Side-chain changes in a minibinder against ZipA

The site considered here, on the cell division protein ZipA from Pseudomonadota, posed a problem of mixed chemistry. Aromatic and aliphatic side chains lay among charged groups and loops with exposed backbone. A binder had to cover the nonpolar surfaces without burying polar groups that had no partner.

Target sequence: MSPNPPTLHLVCGKIAAGKSTLTAELARRPSTVVVAEDEWLARLYPGEQTTLADYVRNSSRLRAVMGPHVVALLRAGVSVVLDFPANTVKSRAWMRDLFEAAGAPHRLHHLDVPDEVCKARLRARNAEGRHAFTVTDEEFDLFTSYFVAPTAEEGFDVIVHRP

The starting design was an 83-residue minibinder with three helices: MVKFKKVTKEQVEQVRKYFFEQMKEGKKKDVLTEEAAELLVGLFQDASDFSFENPNATEDEYYIDFINRLANYGLSVEELAEQ

Folding the sequences together gives this model.
């Protein structure tokens, strides 16, 4: 058996924790594809997502289609990096349903970067003075208040990534 | 797909401030659904990732990237600016 077993990769973490870097690293692995929610929504629904409710509805529709497709990819021997939001228990539960249905191994990559480190990274970018999009400490705290760290009760095989 | 080619700093700041205030108000009132909150946080996370992945981007490139993310999700700068 030459190839590694097909694996579903999930990534969770706070703003500035390094999600895009890790996703790119995982995507370079043999027999591995990325399924990115934002790319699919942009191609499927150009001009059709004018409210937040539109986004929620279209994301739900995409998951209804892509869920079975991800299961089929895993069963066909293809590893998947699922580049969908995975920062809540509910979102991770949907992803758990996929690897359980496929009977496939998974890895939940938890970018466990302390708030102070994420804030320092953001302040360093802000201090360079060129970014139209800046994130203050107050804004970081608000966004992070919606982040739910994985717990043992969720039953994932968690790989913790620290700076 | 419509792509913005030029935006002003004022437009970007107005949109960013609007989203921040909507999330702040939604959290205070406990009325923002989990799905909506994840989407909004995701927009800011994606914009932050662009900043770290493109450290040599010009100020205009950051403005354009941020606003085009809103367009990819169907949010209009003009519509938001009316709020």
């Amino acid at each position: 058996m030459s190839p590694n077993p097909p694996t579903l990769h999930l990534v969770c973490g706070k703003i500035a924790a390094g999600k895009s870097t890790l996703t790119a690293e995982l995507a370079r692995r043999p027999s591995t594809v990325v399924v990115a929610e934002d790319e699919w929504l942009a191609r499927l629904y150009p001009g059709e997502q004018t409210t937040l409710a539109d986004y929620v509805r279209n994301s739900s529709r995409l998951r209804a289609v892509m869920g079975p497709h991800v299961v089929a990819l895993l069963r066909a021997g293809v590893s998947v990096v699922l580049d969908f939001p995975a920062n809540t228990v509910k979102s991770r539960a949907w992803m758990r349903d996929l690897f359980e249905a496929a009977g496939a191994p998974h890895r939940l990559h938890h970018l466990d970067v302390p708030d102070e480190v994420c804030k320092a990274r953001l302040r360093a970018r802000n201090a360079e003075g060129r970014h139209a999009f800046t994130v203050t400490d107050e804004e970081f705290d608000l966004f992070t208040s919606y982040f739910v760290a994985p717990t043992a009760e969720e039953g994932f095989d968690v790989i913790v990534h620290r700076p | 797909m419509v792509k913005f080619k030029k935006v002003t700093k004022e437009q970007v700041e107005q949109v960013r401030k609007y989203f921040f205030e909507q999330m702040k108000e939604g959290k205070k009132k406990d009325v923002l659904t989990e799905e909506a909150a994840e989407l909004l946080v995701g927009l800011f996370q994606d914009a932050s990732d662009f900043s770290f992945e493109n450290p040599n981007a010009t100020e205009d490139e950051y403005y354009i990237d941020f606003i085009n993310r809103l367009a990819n999700y169907g949010l209009s700068v003009e519509e938001l600016a009316e709020q």

Every structure and binding outcome below came from prediction, and none was measured. In each step, mutations were made in the best binder so far, called the parent.

Step 1. When G26K and D49N were introduced together, predicted binding loosened, and the parent was kept. Position 26, in helix 1, had no steady target contact as glycine or lysine. In helix 2, Asp49 had hydrogen-bonded to the target's Ser20, whereas Asn49 merely rested against it. The neutral amide may have been a poorer acceptor than the carboxylate, although neither mutation was tested alone.

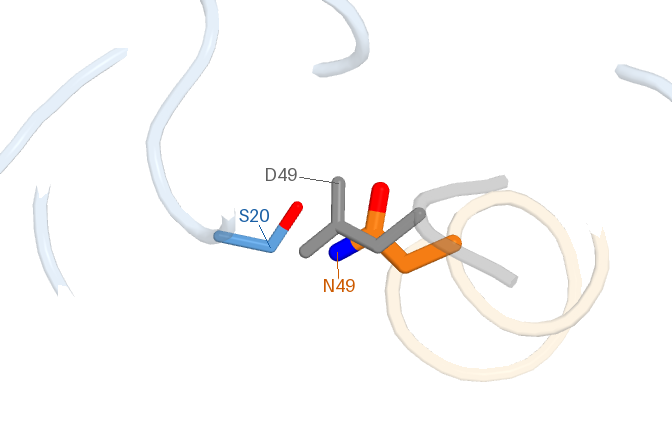
D49N beside the target's Ser20, with the old side chain gray, the new one orange and target residues blue. In every panel, a dashed line is a polar contact in that particular model; the discussion ignores those that don't recur across predictions.

Step 2. With E35D and E53Q, both in helix 2, binding was expected to stay level, so the parent remained. The shorter Asp35 still formed a salt bridge with the target's Lys90. Gln53 gave up the hydrogen bond from Glu53 to the target's Ser20 and only grazed Ser20 and Thr21, which suggested that this bond was dispensable.

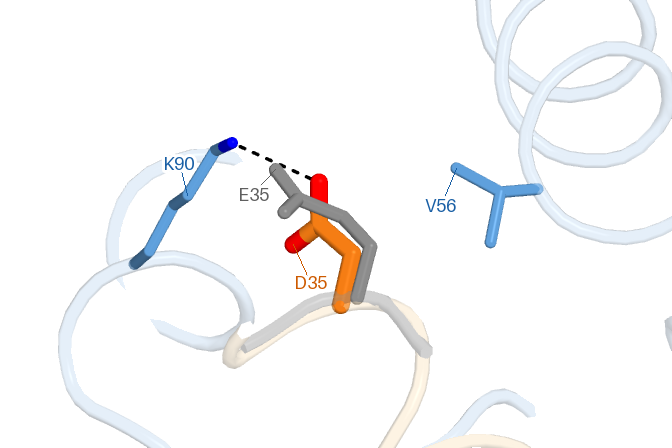
E35D with the target's Val56 and Lys90.

Step 3. For V77I, the prediction was no change in binding, and the mutation was dropped. Neither side chain at this helix 3 position held a target contact. Elsewhere, hydrogen bonds to the target appeared and the binder's Leu32 left the target's Tyr146. That loss recurred with unrelated mutations, so it probably reflected a marginal contact.

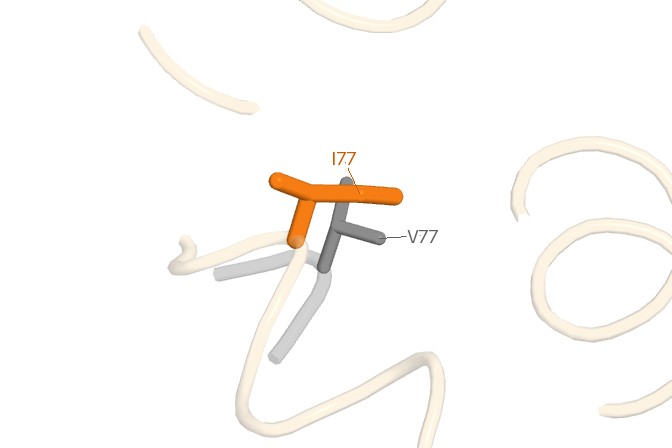
V77I, with the old binder laid onto the new pose and no target residue near enough to draw.

Step 4. The variant carrying Y73I and L75V in helix 3 was predicted to bind on par with the parent and was not retained. Ile73 lay against the target's Tyr55, as Tyr73 had, so an aliphatic group apparently could serve there. Position 75 exchanged a glancing contact with the target's Leu52 for one with Gln49.

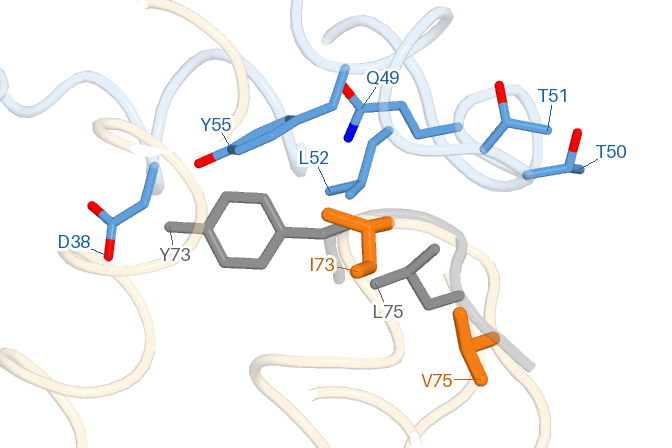
Y73I and L75V with the target's Asp38, Gln49, Thr50, Thr51, Leu52 and Tyr55.

Step 5. Introducing L32M left modelled binding steady and the parent in place. Leu32, in the loop before helix 2, had leaned on the target's Tyr146, while the more flexible methionine only brushed the ring. This again suggested that the contact contributed little.

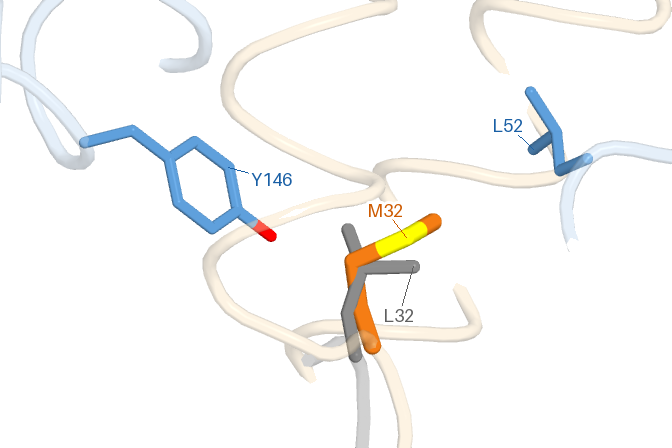
L32M with the target's Leu52 and Tyr146.

Step 6. Once F52L and Y73D were made, binding was expected to decrease, and the pair was discarded. The binder's Leu52, in helix 2, kept the phenylalanine's contact with the target's Arg125 and added Ala16. Asp73, however, lost the target's Tyr55 and found no other partner. A short, charged group plausibly suited that aromatic surface less than tyrosine or isoleucine had, though F52L could have shared the cost.

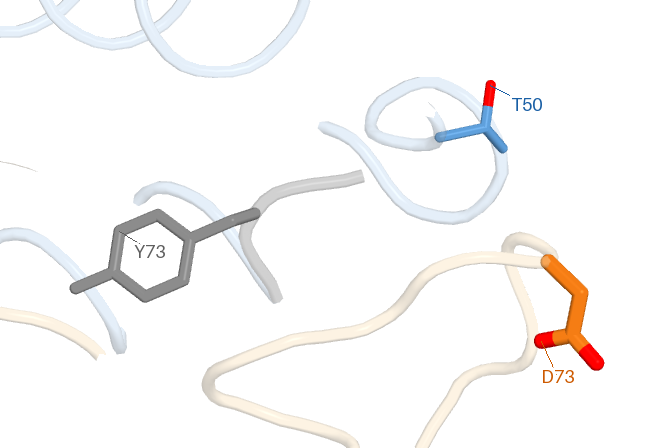
Y73D near the target's Thr50, with the old binder laid onto the new pose.

Step 7. The prediction for E38T with E79L was unchanged binding, and the parent stood. Glu38, in helix 2, had hydrogen-bonded to the backbone of the target's Asn87 and Thr88 and to the side chains of Thr88 and Ser91. Thr38 retained only the contact with the target's Pro85, and position 79 in helix 3 stayed clear of the target. The contacts did not explain why so large a loss was tolerated.

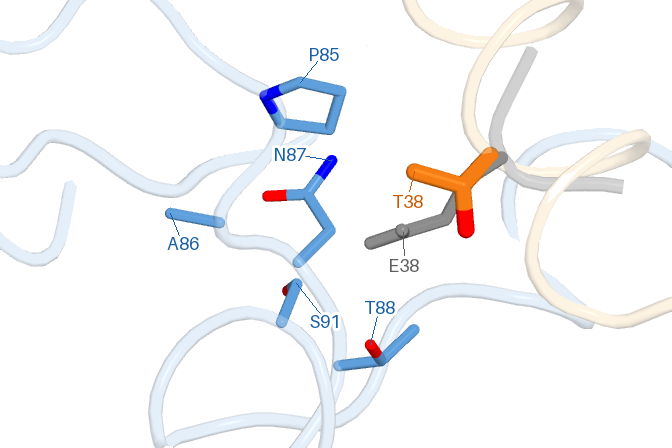
E38T with the target's Pro85, Ala86, Asn87, Thr88 and Ser91.

Step 8. The F20Y and F44M variant showed computed binding comparable to the parent's and was set aside. In helix 1, Tyr20 stayed against the target's Glu139 and Leu142 but left Glu138, which also lost its salt bridge to the binder's Lys24. In helix 2, Met44 covered the target's Phe133 and Phe143 as Phe44 had. Both replacements preserved nonpolar bulk, which probably sufficed.

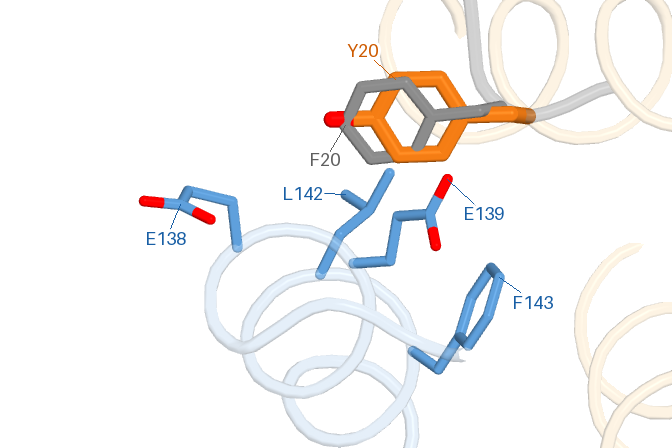
F20Y with the target's Glu138, Glu139, Leu142 and Phe143.

Step 9. When D46N was introduced in helix 2, predicted binding held steady, and it was not carried forward. Asp46 had sat close to the like charge of the target's Asp38, and Asn46 replaced that repulsion with a hydrogen bond. The better local chemistry brought no evident gain, perhaps because water already screened the charges.

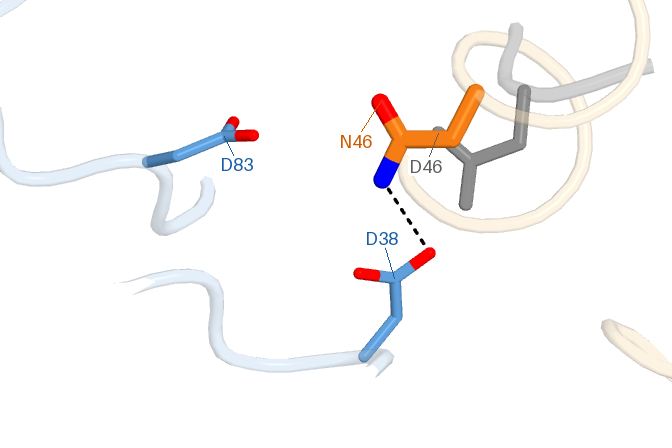
D46N with the target's Asp38 and Asp83.

Step 10. With L39A and E59K, binding was expected to match that of the parent, which was kept. Ala39, in helix 2, still reached the target's Tyr55 despite its smaller size. In the loop before helix 3, Glu59 had skimmed the target's Arg130 and Ala132, and Lys59 settled against Arg130. Their flexible chains may have allowed contact while holding the positive charges apart.

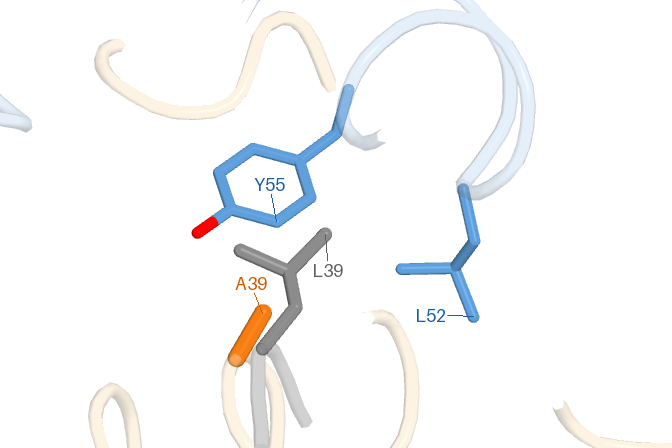
L39A with the target's Leu52 and Tyr55.

Step 11. Combining M1L with F44M had no predicted effect on binding, and neither was adopted. At the binder's amino terminus, leucine lost a faint contact with the target's Ala42. Met44 again lay against the target's Phe133 and Phe143, supporting the inference that this position did not require an aromatic ring.

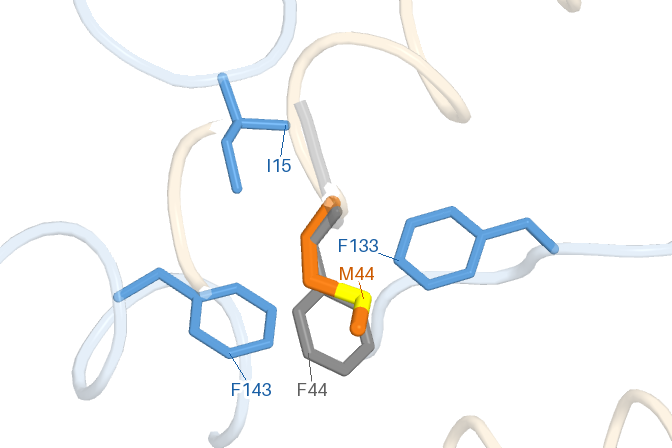
F44M with the target's Ile15, Phe133 and Phe143.

Step 12. The P55G and Y73F variant was predicted to bind far more strongly and became the parent. Whereas Tyr73 had engaged only the target's Tyr55, Phe73 also lay along Gln49, Thr50, Thr51 and Leu52. Without a hydroxyl to solvate, the ring may have settled more deeply, covering surface that isoleucine and aspartate had not. Gly55, just after helix 2, lost the proline's slight contact with the target's Arg130 but may have relaxed the binder's loop. Elsewhere, the binder's Arg16 gained a hydrogen bond to the target's Thr134, while its Glu35 lost the salt bridge to Lys90. The credit could not be divided between the mutations.

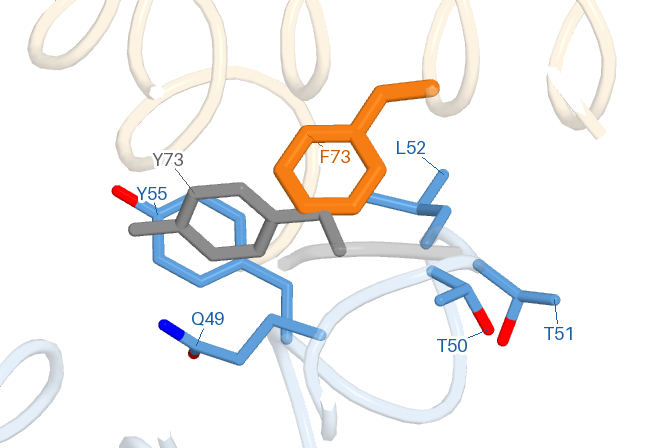
Y73F with the target's Gln49, Thr50, Thr51, Leu52 and Tyr55, with the old binder laid onto the new pose.

Step 13. Introducing V12M and L40M loosened modelled binding, so both were rejected. Met12, in helix 1, added the target's Ala132 to the valine's contact with Phe133, and Met40, in helix 2, stayed against the target's Leu52. However, the binder's Phe73 withdrew from the target's Gln49 and Thr50. The longer side chains may have disturbed the fit, a cost that new hydrogen bonds elsewhere did not offset.

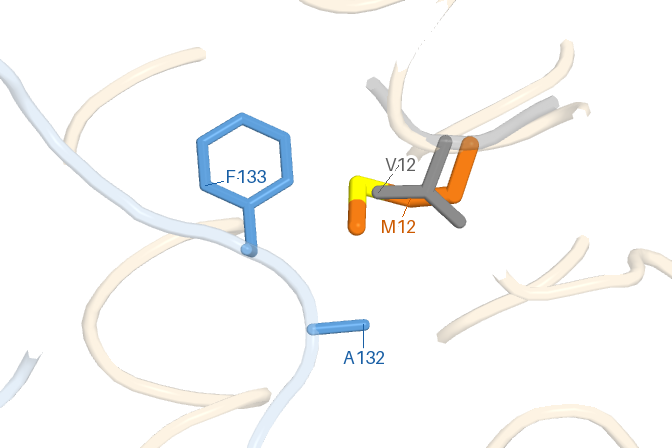
V12M with the target's Ala132 and Phe133.

Step 14. Once F52Y was made, binding was expected to remain level, and the parent was retained. The binder's Tyr52 kept the contact with the target's Arg125, reached His131 and hydrogen-bonded to Glu128. Such a bond may only have replaced bonds to water, leaving little net benefit.

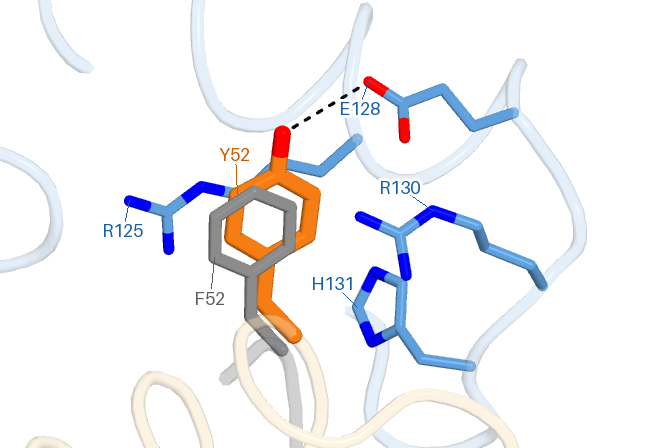
F52Y with the target's Arg125, Glu128, Arg130 and His131.

Step 15. For K27H with E53Q, the prediction was unaltered binding, and the pair was dropped. Lys27, in helix 1, had hydrogen-bonded to the target's Ser145 and lain against Tyr146. His27 bonded to Tyr146 instead and touched Leu142, apparently an even exchange. Gln53 once more forfeited the hydrogen bond to the target's Ser20 without evident cost.

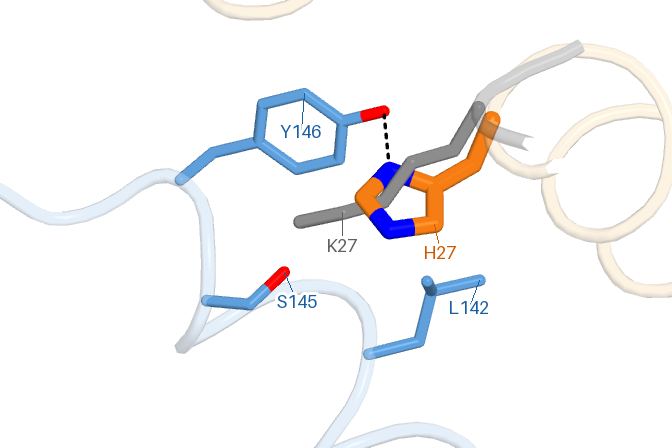
K27H with the target's Leu142, Ser145 and Tyr146.

Step 16. The F20L and D49P variant was predicted to bind far more weakly and was discarded. Leu20 kept the target's Glu139 and reached Phe143 but left Glu138 and Leu142. Asp49 had formed a salt bridge with the target's Arg125 in this parent, whereas Pro49 made no lasting contact. Proline also lacks a backbone amide hydrogen and may have distorted helix 2. The binder's Arg16 and Phe19 lost their respective contacts with the target's Thr134 and Phe143, suggesting a wider disturbance that either mutation could have caused.

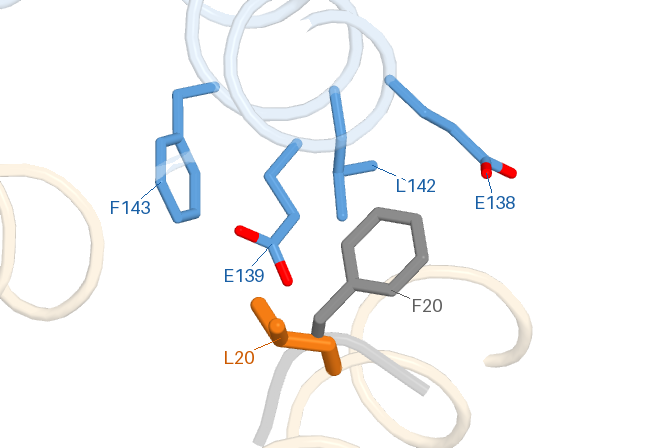
F20L with the target's Glu138, Glu139, Leu142 and Phe143.

Step 17. When Y63F was introduced in helix 3, predicted binding tightened, and this variant became the parent. Tyr63 had only grazed the target's Phe133, but Phe63 fitted against both Ala132 and Phe133. Removing the hydroxyl probably let the ring sit closer to these nonpolar side chains. The binder's Lys9 and Ser51 also gained hydrogen bonds to the target's Gly129 and His131, respectively, although its Asp49 lost the salt bridge to Arg125. Here the gain could be assigned to a single mutation.

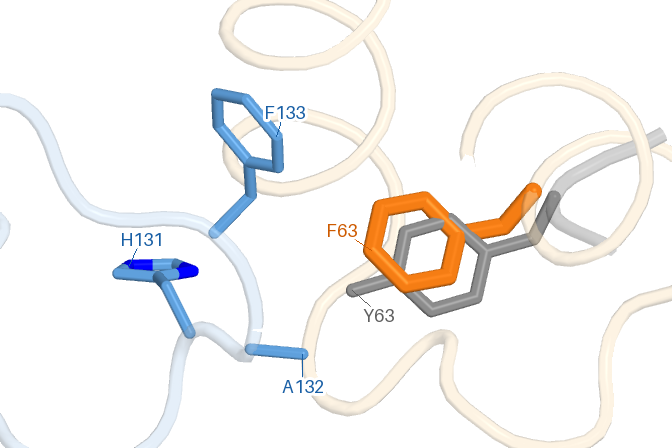
Y63F with the target's His131, Ala132 and Phe133.

Step 18. With F44Y, binding was expected to stay level, and the parent was kept. Tyr44 preserved the contacts with the target's Ile15, Phe133, Val135 and Phe143 and formed a hydrogen bond to Glu139. That bond may have just repaid the cost of stripping water from the hydroxyl. Like methionine earlier, tyrosine supplied the nonpolar bulk that this position seemed to need.

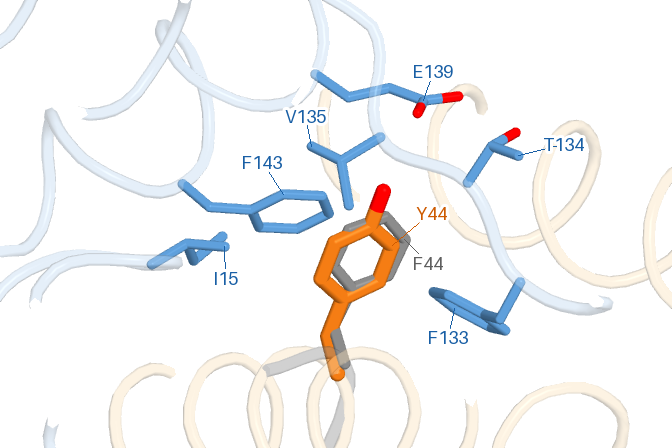
F44Y with the target's Ile15, Phe133, Thr134, Val135, Glu139 and Phe143.

The best design overall came from step 17 and carried P55G, Y63F and Y73F. Its interface was modelled with confidence, and it was predicted to bind far better than the starting design.

Final sequence: MVKFKKVTKEQVEQVRKYFFEQMKEGKKKDVLTEEAAELLVGLFQDASDFSFENGNATEDEYFIDFINRLANFGLSVEELAEQ

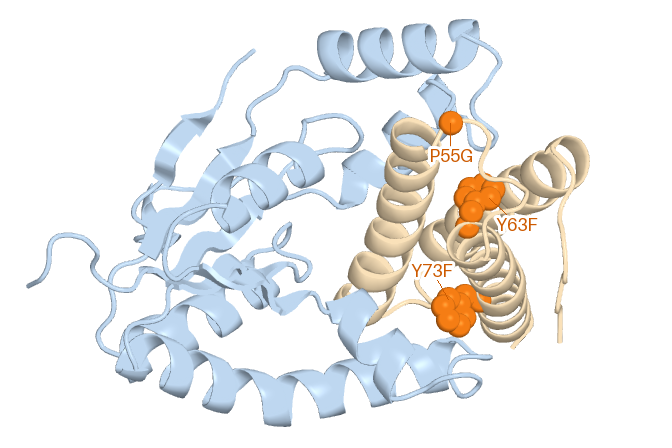
The final complex, with the target pale blue, the binder pale orange and side chains that differ from the start as orange spheres.

The predictions favored close nonpolar packing in two regions of the target. Around its Phe133 and Phe143, the binder placed Val12, Phe19, Met23, Val41, Phe44 and Phe63. Phenylalanine was preferred to tyrosine at position 63, while position 44 also accepted methionine or tyrosine. Around the target's Leu52 and Tyr55, the binder placed Leu39, Leu40 and Phe73, the last best accompanied by Gly55 in the binder's loop. An aromatic residue at binder position 20, facing the target's Glu139 and Leu142, was also worth keeping.

Among the binder's polar residues, Arg16 engaged the target's Thr134 and Glu139, and Ser51 bonded to the loop from His131 to Phe133. Binder positions 27, 35, 38, 46 and 53 tolerated substitution, and new hydrogen bonds from positions 44, 46 and 52 brought no predicted gain. The predictions argued against aspartate at binder position 73, asparagine or proline at 49, leucine at 20 or 52, and methionines at 12 and 40, although each was seen only within a pair of mutations.